The target was subunit IIB of a Vibrio PTS sugar transporter.

Target sequence: MQHFINYDLTDEIAGRSVVAVMCSGGFTSSMMAQRMQKHVDKLGLPIYVMYASIQALETEDFMSHYGRKIRVVFVSPQVQHYFEYAKKAVADYPMELLKIEFRDFGTMNYEKLVDQAQQVMASQSVELEMVCKSP

Starting nanobody, numbered sequentially along the chain: EVQLVESGGGLVQPGGSLRLSCAASGFISSSATRAWFRQAPGKEREFVAESYADGSTFYGASVVGRFTMSRDDSKNTVYLQMNSLRAEDTAVYYCAAMEMNGGFGDTQYWGQGTLVTVSS

In silico complex, binder last:
């Protein structure tokens, strides 16, 4: 069967930062990711938008390949009962988990999600720079 | 080979009701996500409703409160009950199904569509 994500996305990612939309399997989440990708490309942002199952965060194979590449995870409404559990599972990883608001998901507000991702990633870069400059 | 076939489209007056059906031929897991989309002329495909394996359903903002999706896994069929129809609901309605594999990617199936026209 054809998958949205294959075993090695290195060529597709091409060194870009990764933002993920995660769900339990849904058309809305897949379309959100696709529209976010088109939007970041239009803006010239070096971001790859991944679509995956929230359960991938508990999979050693996925995490070994992508766990340190992912900067932001958007959690779709249908899996938000897993939010705190997923947060614990990735506590040692650099990614930030954000809930997608119910209205933003229903209107497919991909522009807002891209804005949120940029804000989070900007904050991560500031925190990294401060650590590197610590006396 | 999985095929999805919509039925129940037609002409209906504003304020009226219509019920769409989507039967699957071939095997689709009961855990598959089932969905309805629509596309009006000159517009992008719009999300209408999505039903997950756990029985929960999610609706697009433009139809919530007016449309109800249901599924009958024993008949491999999903339904869309459309009430309080408006002219802006005129579109080709597509049903779809998705199976996720191993936490990565998916397999998607799409129907050919059924036309709903809401007009006086």

All structures and binding outcomes here were predicted, and none was measured.

## Round 1: positions 52 and 107

The binder's Tyr52, in CDR2, rested against target Gln78, while Thr107, in CDR3, had no steady partner. Consider Tyr52→His with Thr107→Tyr, which greatly worsened predicted binding relative to the starting design, the initial reference. The variant could not be placed reliably on the target. Losing the tyrosine's packing may have mattered, but either mutation could have been responsible.

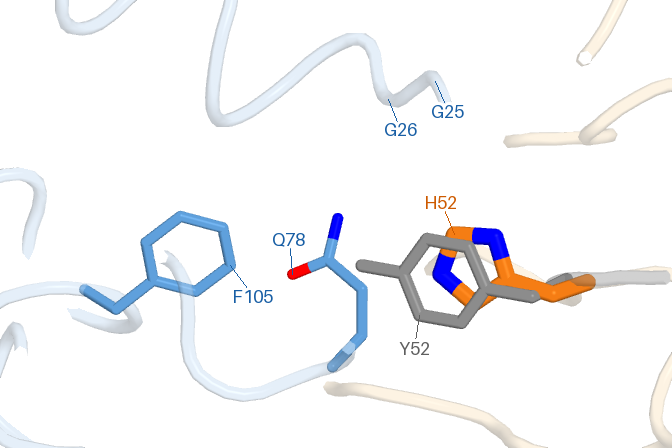
Tyr52→His overlaid on the earlier pose, with the old side chain gray, the new one orange, and target Gly25, Gly26, Gln78 and Phe105 blue. Throughout, dashed lines are the polar contacts of just the one model drawn; a bond that most other predictions lack is treated as absent in the text.

## Round 2: position 104

Phe104, in CDR3, touched target Ile5 and Phe62. Introducing Phe104→Ile increased the binder's predicted affinity, and this variant became the reference. Isoleucine lay among target Tyr7, Leu9, Met50, Phe62 and Tyr66, suggesting that a smaller, branched side chain fitted this hydrophobic patch better than a flat ring.

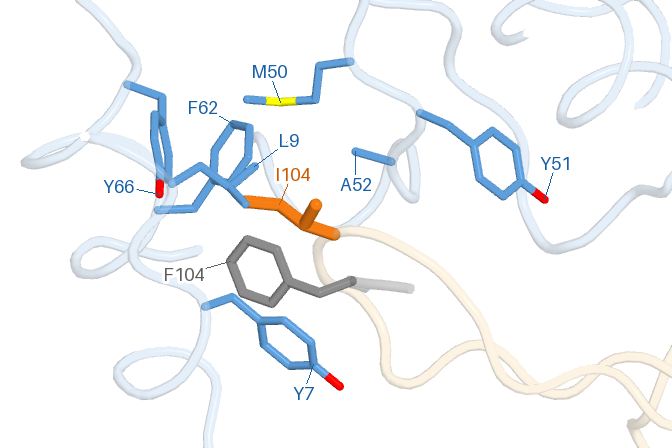
Phe104→Ile with target Tyr7, Leu9, Met50, Phe62 and Tyr66.

## Round 3: positions 96 and 106

In CDR3, Ala96 touched target Phe27, and Asp106 touched target Tyr51. Carrying Ala96→Ile and Asp106→Glu, the binder was predicted to attach less firmly than the reference. Both contacts persisted, and glutamate added a hydrogen bond to target Ser30. However, binder Ala35, Phe58 and Met100 each lost some packing, so accommodating the larger side chains may have unsettled the interface.

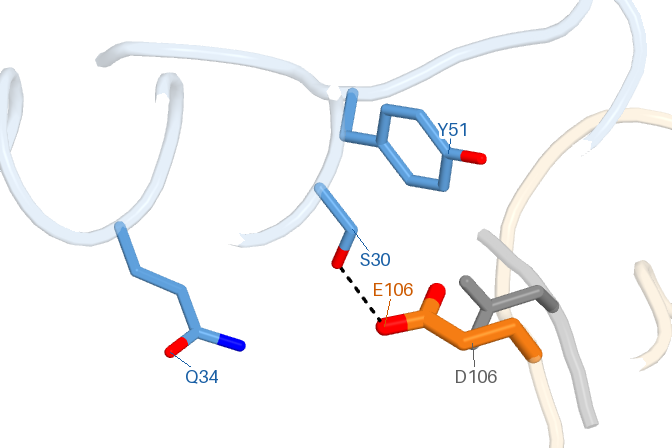
Asp106→Glu with target Ser30, Gln34 and Tyr51.

## Round 4: positions 33 and 106

Thr33, in CDR1, hydrogen-bonded to the backbone of target Gly25, and binder Asp106 lay against target Tyr51. Together, Thr33→Val and Asp106→Lys worsened modelled binding. Valine met target Gly26 and Phe27 but lacked a hydroxyl for the hydrogen bond, while lysine kept the tyrosine contact. The missing hydroxyl or the reversed charge could have caused the decline.

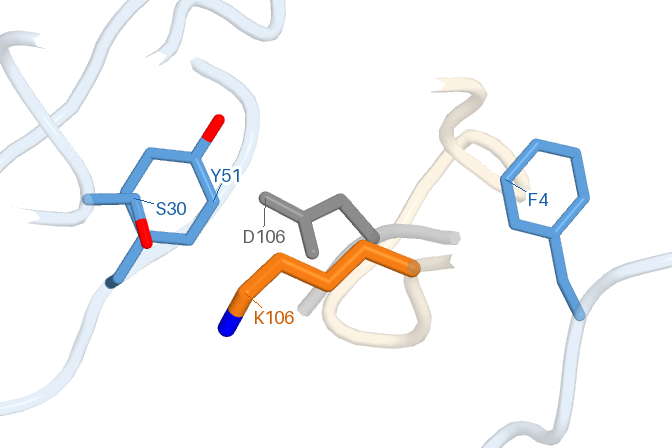
Asp106→Lys with target Phe4, Ser30 and Tyr51.

## Round 5: position 103

Gly103, in CDR3, shared a backbone hydrogen bond with target Ser53. Introducing Gly103→Val left computed affinity about the same, so the reference stood. Valine preserved that bond and added packing against target Ser53, Gln55 and Ala56. Contacts lost by binder Met100 and Ile104 may have offset the gain.

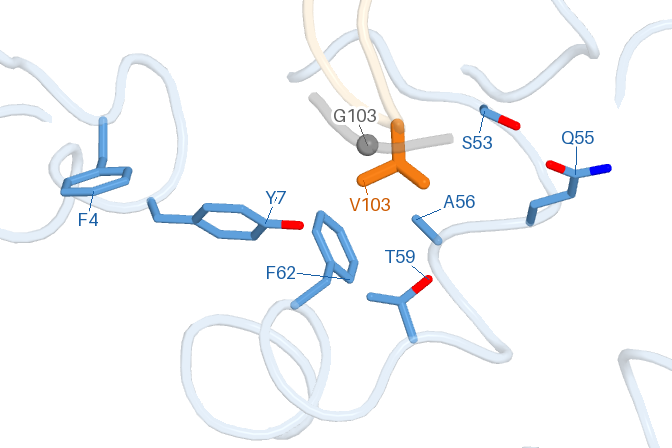
Gly103→Val with target Ser53, Gln55, Ala56 and Phe62.

## Round 6: positions 104 and 107

Binder Ile104 occupied the hydrophobic patch around target Phe62, while Thr107 of the binder made no lasting contact. With Ile104→Phe and Thr107→Lys, the binder was expected to hold less firmly. Phenylalanine touched the same residues as isoleucine, and lysine found no partner, so the contacts explained little. Round 2 pointed to the restored ring as a likely cause.

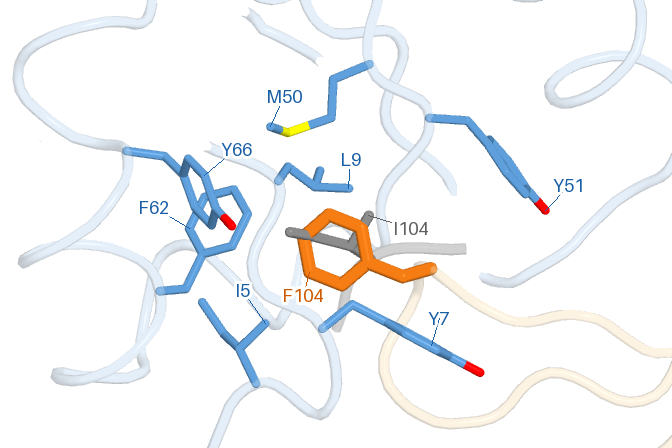
Ile104→Phe with target Tyr7, Leu9, Met50, Phe62 and Tyr66.

## Round 7: positions 104 and 105

Beside Ile104 and its hydrophobic patch, binder Gly105 formed a backbone hydrogen bond with target Tyr51. Consider Ile104→Phe with Gly105→Ser, which weakened predicted binding. Phenylalanine now touched target Ile5, Thr59 and Phe62, with a backbone bond to Ile5. Serine touched target Phe4, and the bond to Tyr51 disappeared. The loop apparently sat less favorably, through either mutation or both.

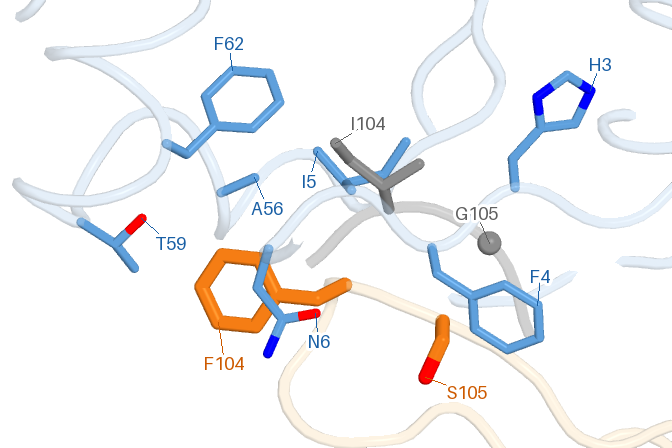
Ile104→Phe and Gly105→Ser with target Phe4, Ile5, Thr59 and Phe62.

## Round 8: positions 100 and 104

Met100, in CDR3, bridged the target stretches Cys23 to Gly25 and Tyr51 to Ser53, while binder Ile104 lay in the patch around target Phe62. Introducing Met100→Leu and Ile104→Ser sharply decreased predicted affinity. No dependable binding pose emerged. Leucine lacks methionine's reach and serine offers little hydrophobic surface, so both footholds may have weakened at once.

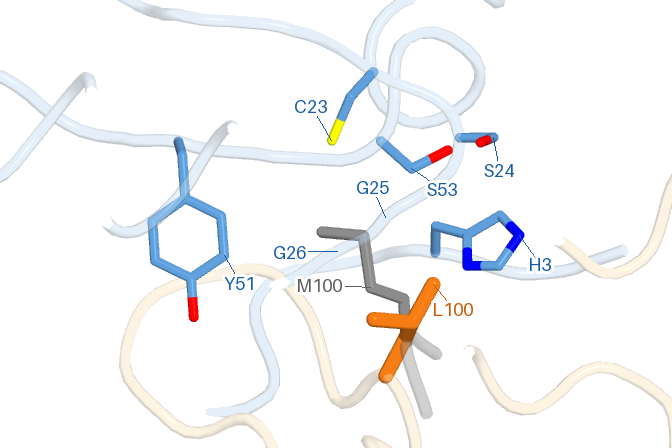
Met100→Leu with target Cys23, Ser24, Gly25, Tyr51 and Ser53.

## Round 9: positions 33 and 103

Binder Thr33 and Gly103 hydrogen-bonded to the target backbone at Gly25 and Ser53, respectively. Carrying Thr33→Ser and Gly103→Val, the binder was predicted to attach far more firmly, and it became the reference.

Serine only brushed target Gly25 to Phe27. Valine kept the backbone bond and nestled against target Phe4, Ser53, Gln55, Ala56 and Phe62, while CDR2 gained contacts with target Gly26, Pro77 and Gln78. Valine alone had changed little in round 5, which implicated serine, by itself or in cooperation with valine. Trimming threonine's methyl group perhaps let the neighboring loops settle closer.

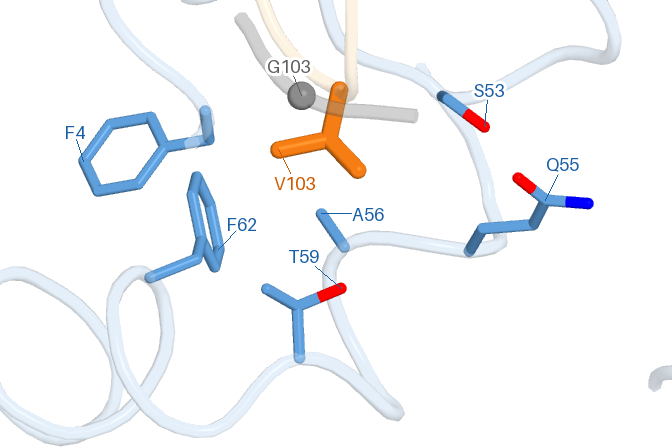
Gly103→Val with target Phe4, Ser53, Gln55, Ala56 and Phe62.

## Round 10: positions 59 and 102

Tyr59, in CDR2, grazed target Gly106, and Gly102, in CDR3, grazed target Ser53. The pair Tyr59→Arg and Gly102→Glu worsened computed binding. Both replacements stayed at the fringe, with glutamate also brushing target Tyr7, and binder Val103 lost its packing against target Ser53. Adding charges without partners, or losing glycine's flexibility, may have been costly.

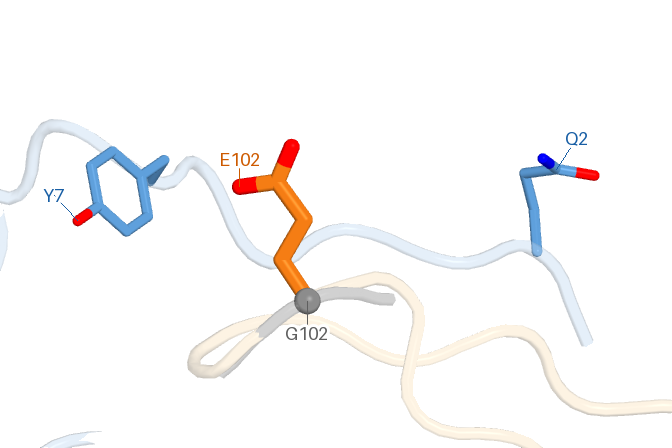
Gly102→Glu with target Gln2 and Tyr7.

## Round 11: positions 103 and 108

Binder Val103 contacted target Phe4, Ser53, Gln55, Ala56 and Phe62, and Gln108, also in CDR3, leaned on target Phe27. Introducing Val103→Phe and Gln108→Arg left predicted affinity essentially unchanged, and neither was kept. Phenylalanine retained the backbone bond to target Ser53 but packed against Ala56 and Thr59. Arginine stayed on target Phe27 and hydrogen-bonded to Ser30, possibly balancing the narrower packing.

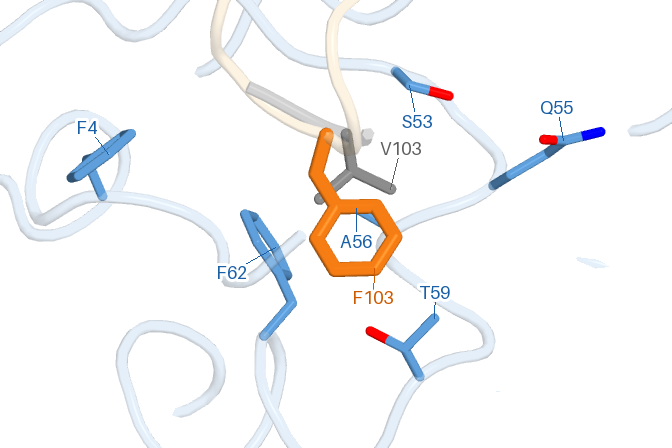
Val103→Phe with target Ser53, Ala56 and Thr59.

## Round 12: positions 57 and 98

Thr57, in CDR2, just reached target Phe102, while Met98, in CDR3, covered target Gly26 and Phe27. With Thr57→Leu and Met98→Leu, the modelled binder attached less firmly. Its Leu57 had no stable contact, although Leu98 added target Gly25. Binder Asp54 and Phe58 lost touch with target Gln78 and Pro77, respectively, so a looser CDR2 may have outweighed gains elsewhere.

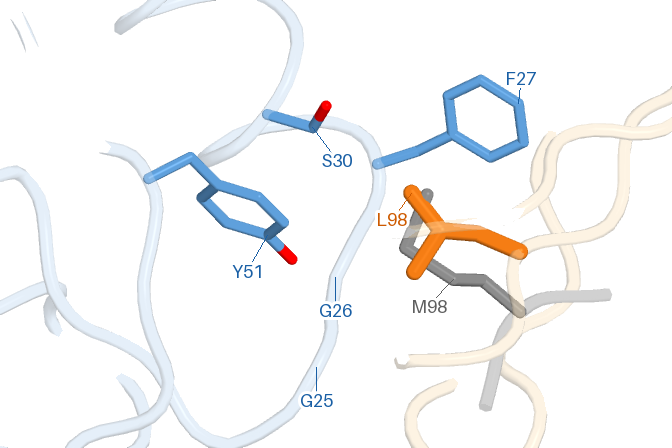
Met98→Leu with target Gly25, Gly26 and Phe27.

## Round 13: positions 59 and 104

Binder Tyr59 skimmed target Gly106, and in this reference Ile104 touched target Phe4, Leu9 and Phe62. Consider Tyr59→Phe with Ile104→Thr, which left predicted binding about level and the reference in place. Phenylalanine remained peripheral. Threonine kept target Phe62 and hydrogen-bonded to the backbone of target Asn6, which may have compensated for its smaller hydrophobic surface.

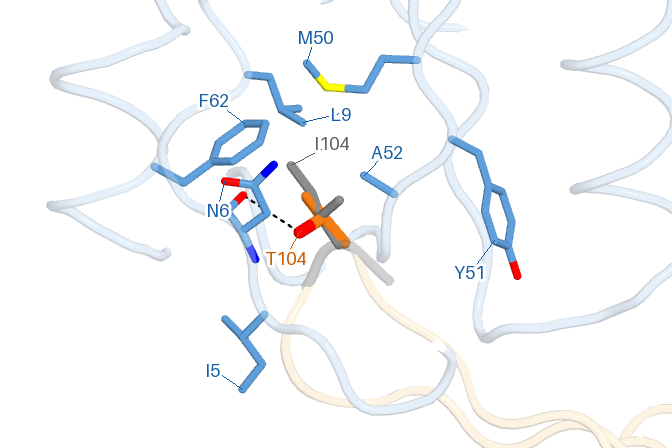
Ile104→Thr with target Asn6, Leu9 and Phe62.

## Round 14: positions 52 and 58

In CDR2, Tyr52 lay against target Gly26, Gln78 and Phe105, and Phe58 against target Pro77, Phe102, Phe105 and Gly106. Introducing Tyr52→Ala and Phe58→Met greatly decreased computed affinity. Alanine made no steady contact, while methionine reached target Gln78, Phe102 and Phe105. This partly aromatic surface probably favored broad, rigid rings, although the mutations' separate effects were unresolved.

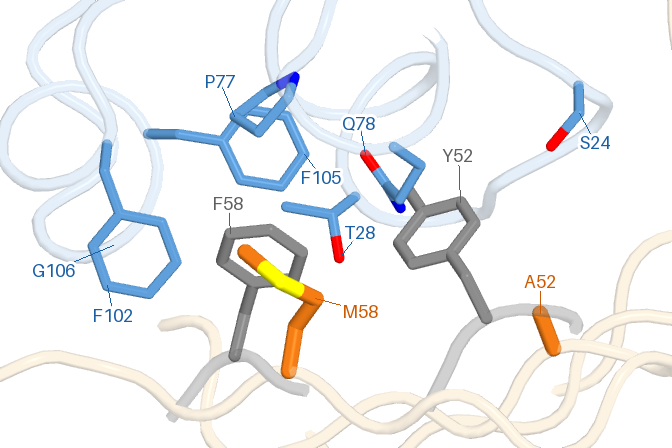
Tyr52→Ala and Phe58→Met with target Pro77, Gln78, Phe102, Phe105 and Gly106.

## Round 15: positions 96 and 106

Binder Ala96 touched target Phe27, and Asp106 now only grazed target Tyr51. Carrying Ala96→Ile and Asp106→Glu, the binder was expected to attach more firmly, and it became the reference.

Isoleucine stayed on target Phe27, while the longer glutamate packed against target Tyr51 and hydrogen-bonded to Ser30. Binder Phe37 exchanged target Met31 for Thr28 and Met108, and binder Glu44 formed a salt bridge with target Arg35. The same mutations had hurt in round 3, before the binder carried Ser33 and Val103. Those residues perhaps allowed a seating that accommodated the extra bulk.

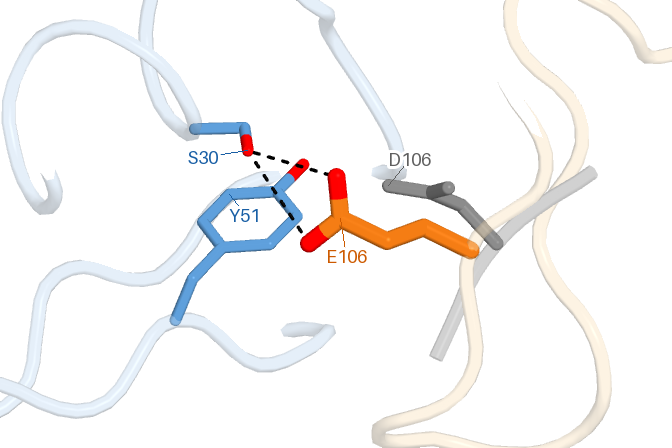
Asp106→Glu with target Ser30 and Tyr51.

## Round 16: positions 35 and 56

Ala35, in CDR1, lightly touched target Phe27, as Ser56, in CDR2, did target Gln78. Together, Ala35→Pro and Ser56→Glu worsened predicted binding. Proline packed against target Phe27, while glutamate remained marginal. Proline's backbone restriction or the unpaired charge might have been responsible, but the contacts did not settle it.

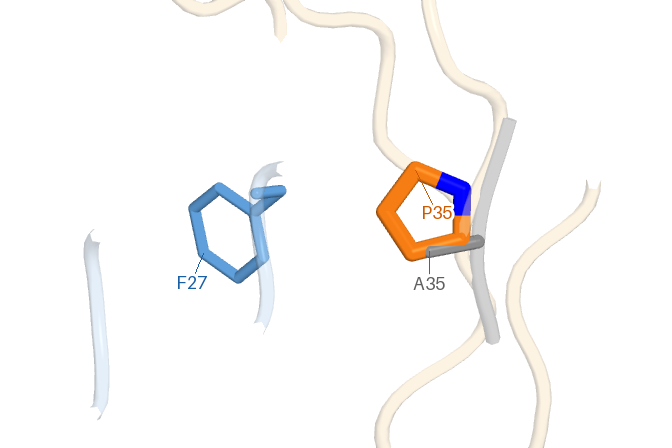
Ala35→Pro with target Phe27.

## The final design

The best design came from round 15 and carried Thr33→Ser, Ala96→Ile, Gly103→Val, Phe104→Ile and Asp106→Glu. Its interface was confidently modelled, and its predicted binding was far better than the starting design's.

Final sequence: EVQLVESGGGLVQPGGSLRLSCAASGFISSSASRAWFRQAPGKEREFVAESYADGSTFYGASVVGRFTMSRDDSKNTVYLQMNSLRAEDTAVYYCIAMEMNGVIGETQYWGQGTLVTVSS

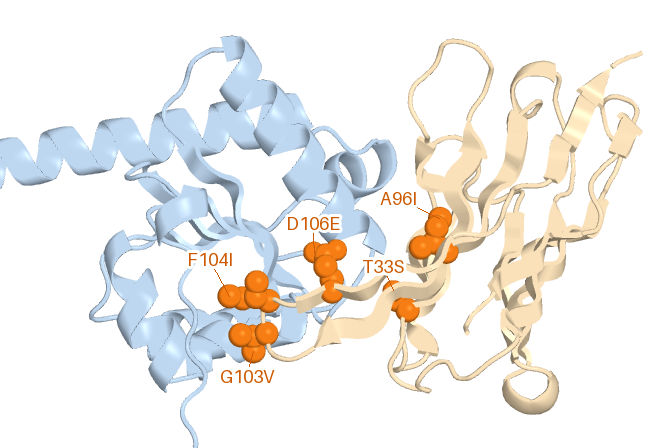
The final complex, with the target pale blue, the binder pale orange and the mutated side chains as orange spheres.

## What the predictions favored

The predictions favored surrounding target Phe27 with the binder's mostly hydrophobic Phe37, Ile96, Met98, Gln108 and Trp110. Polar links accompanied this core: binder Glu50 to target Thr28 and the Phe27 backbone, binder Glu106 to target Ser30, and binder Glu44 to target Arg35. The binder's aromatic Phe47, Tyr52 and Phe58 covered the surface around target Gln78 and Phe105. Several of these positions were never varied, so their roles rested on modelled contacts alone.

In CDR3, the favored design retained flexible methionines at 98 and 100 and placed compact, branched residues at 103 and 104 against target Phe62. Val103 helped in company with a small serine at binder position 33, and the Ile96 and Glu106 pair helped only once both were present.

The predictions disfavored phenylalanine at binder position 104, along with combinations that replaced the rings at 52 and 58, swapped either methionine for leucine, or added unpartnered charges at the rim.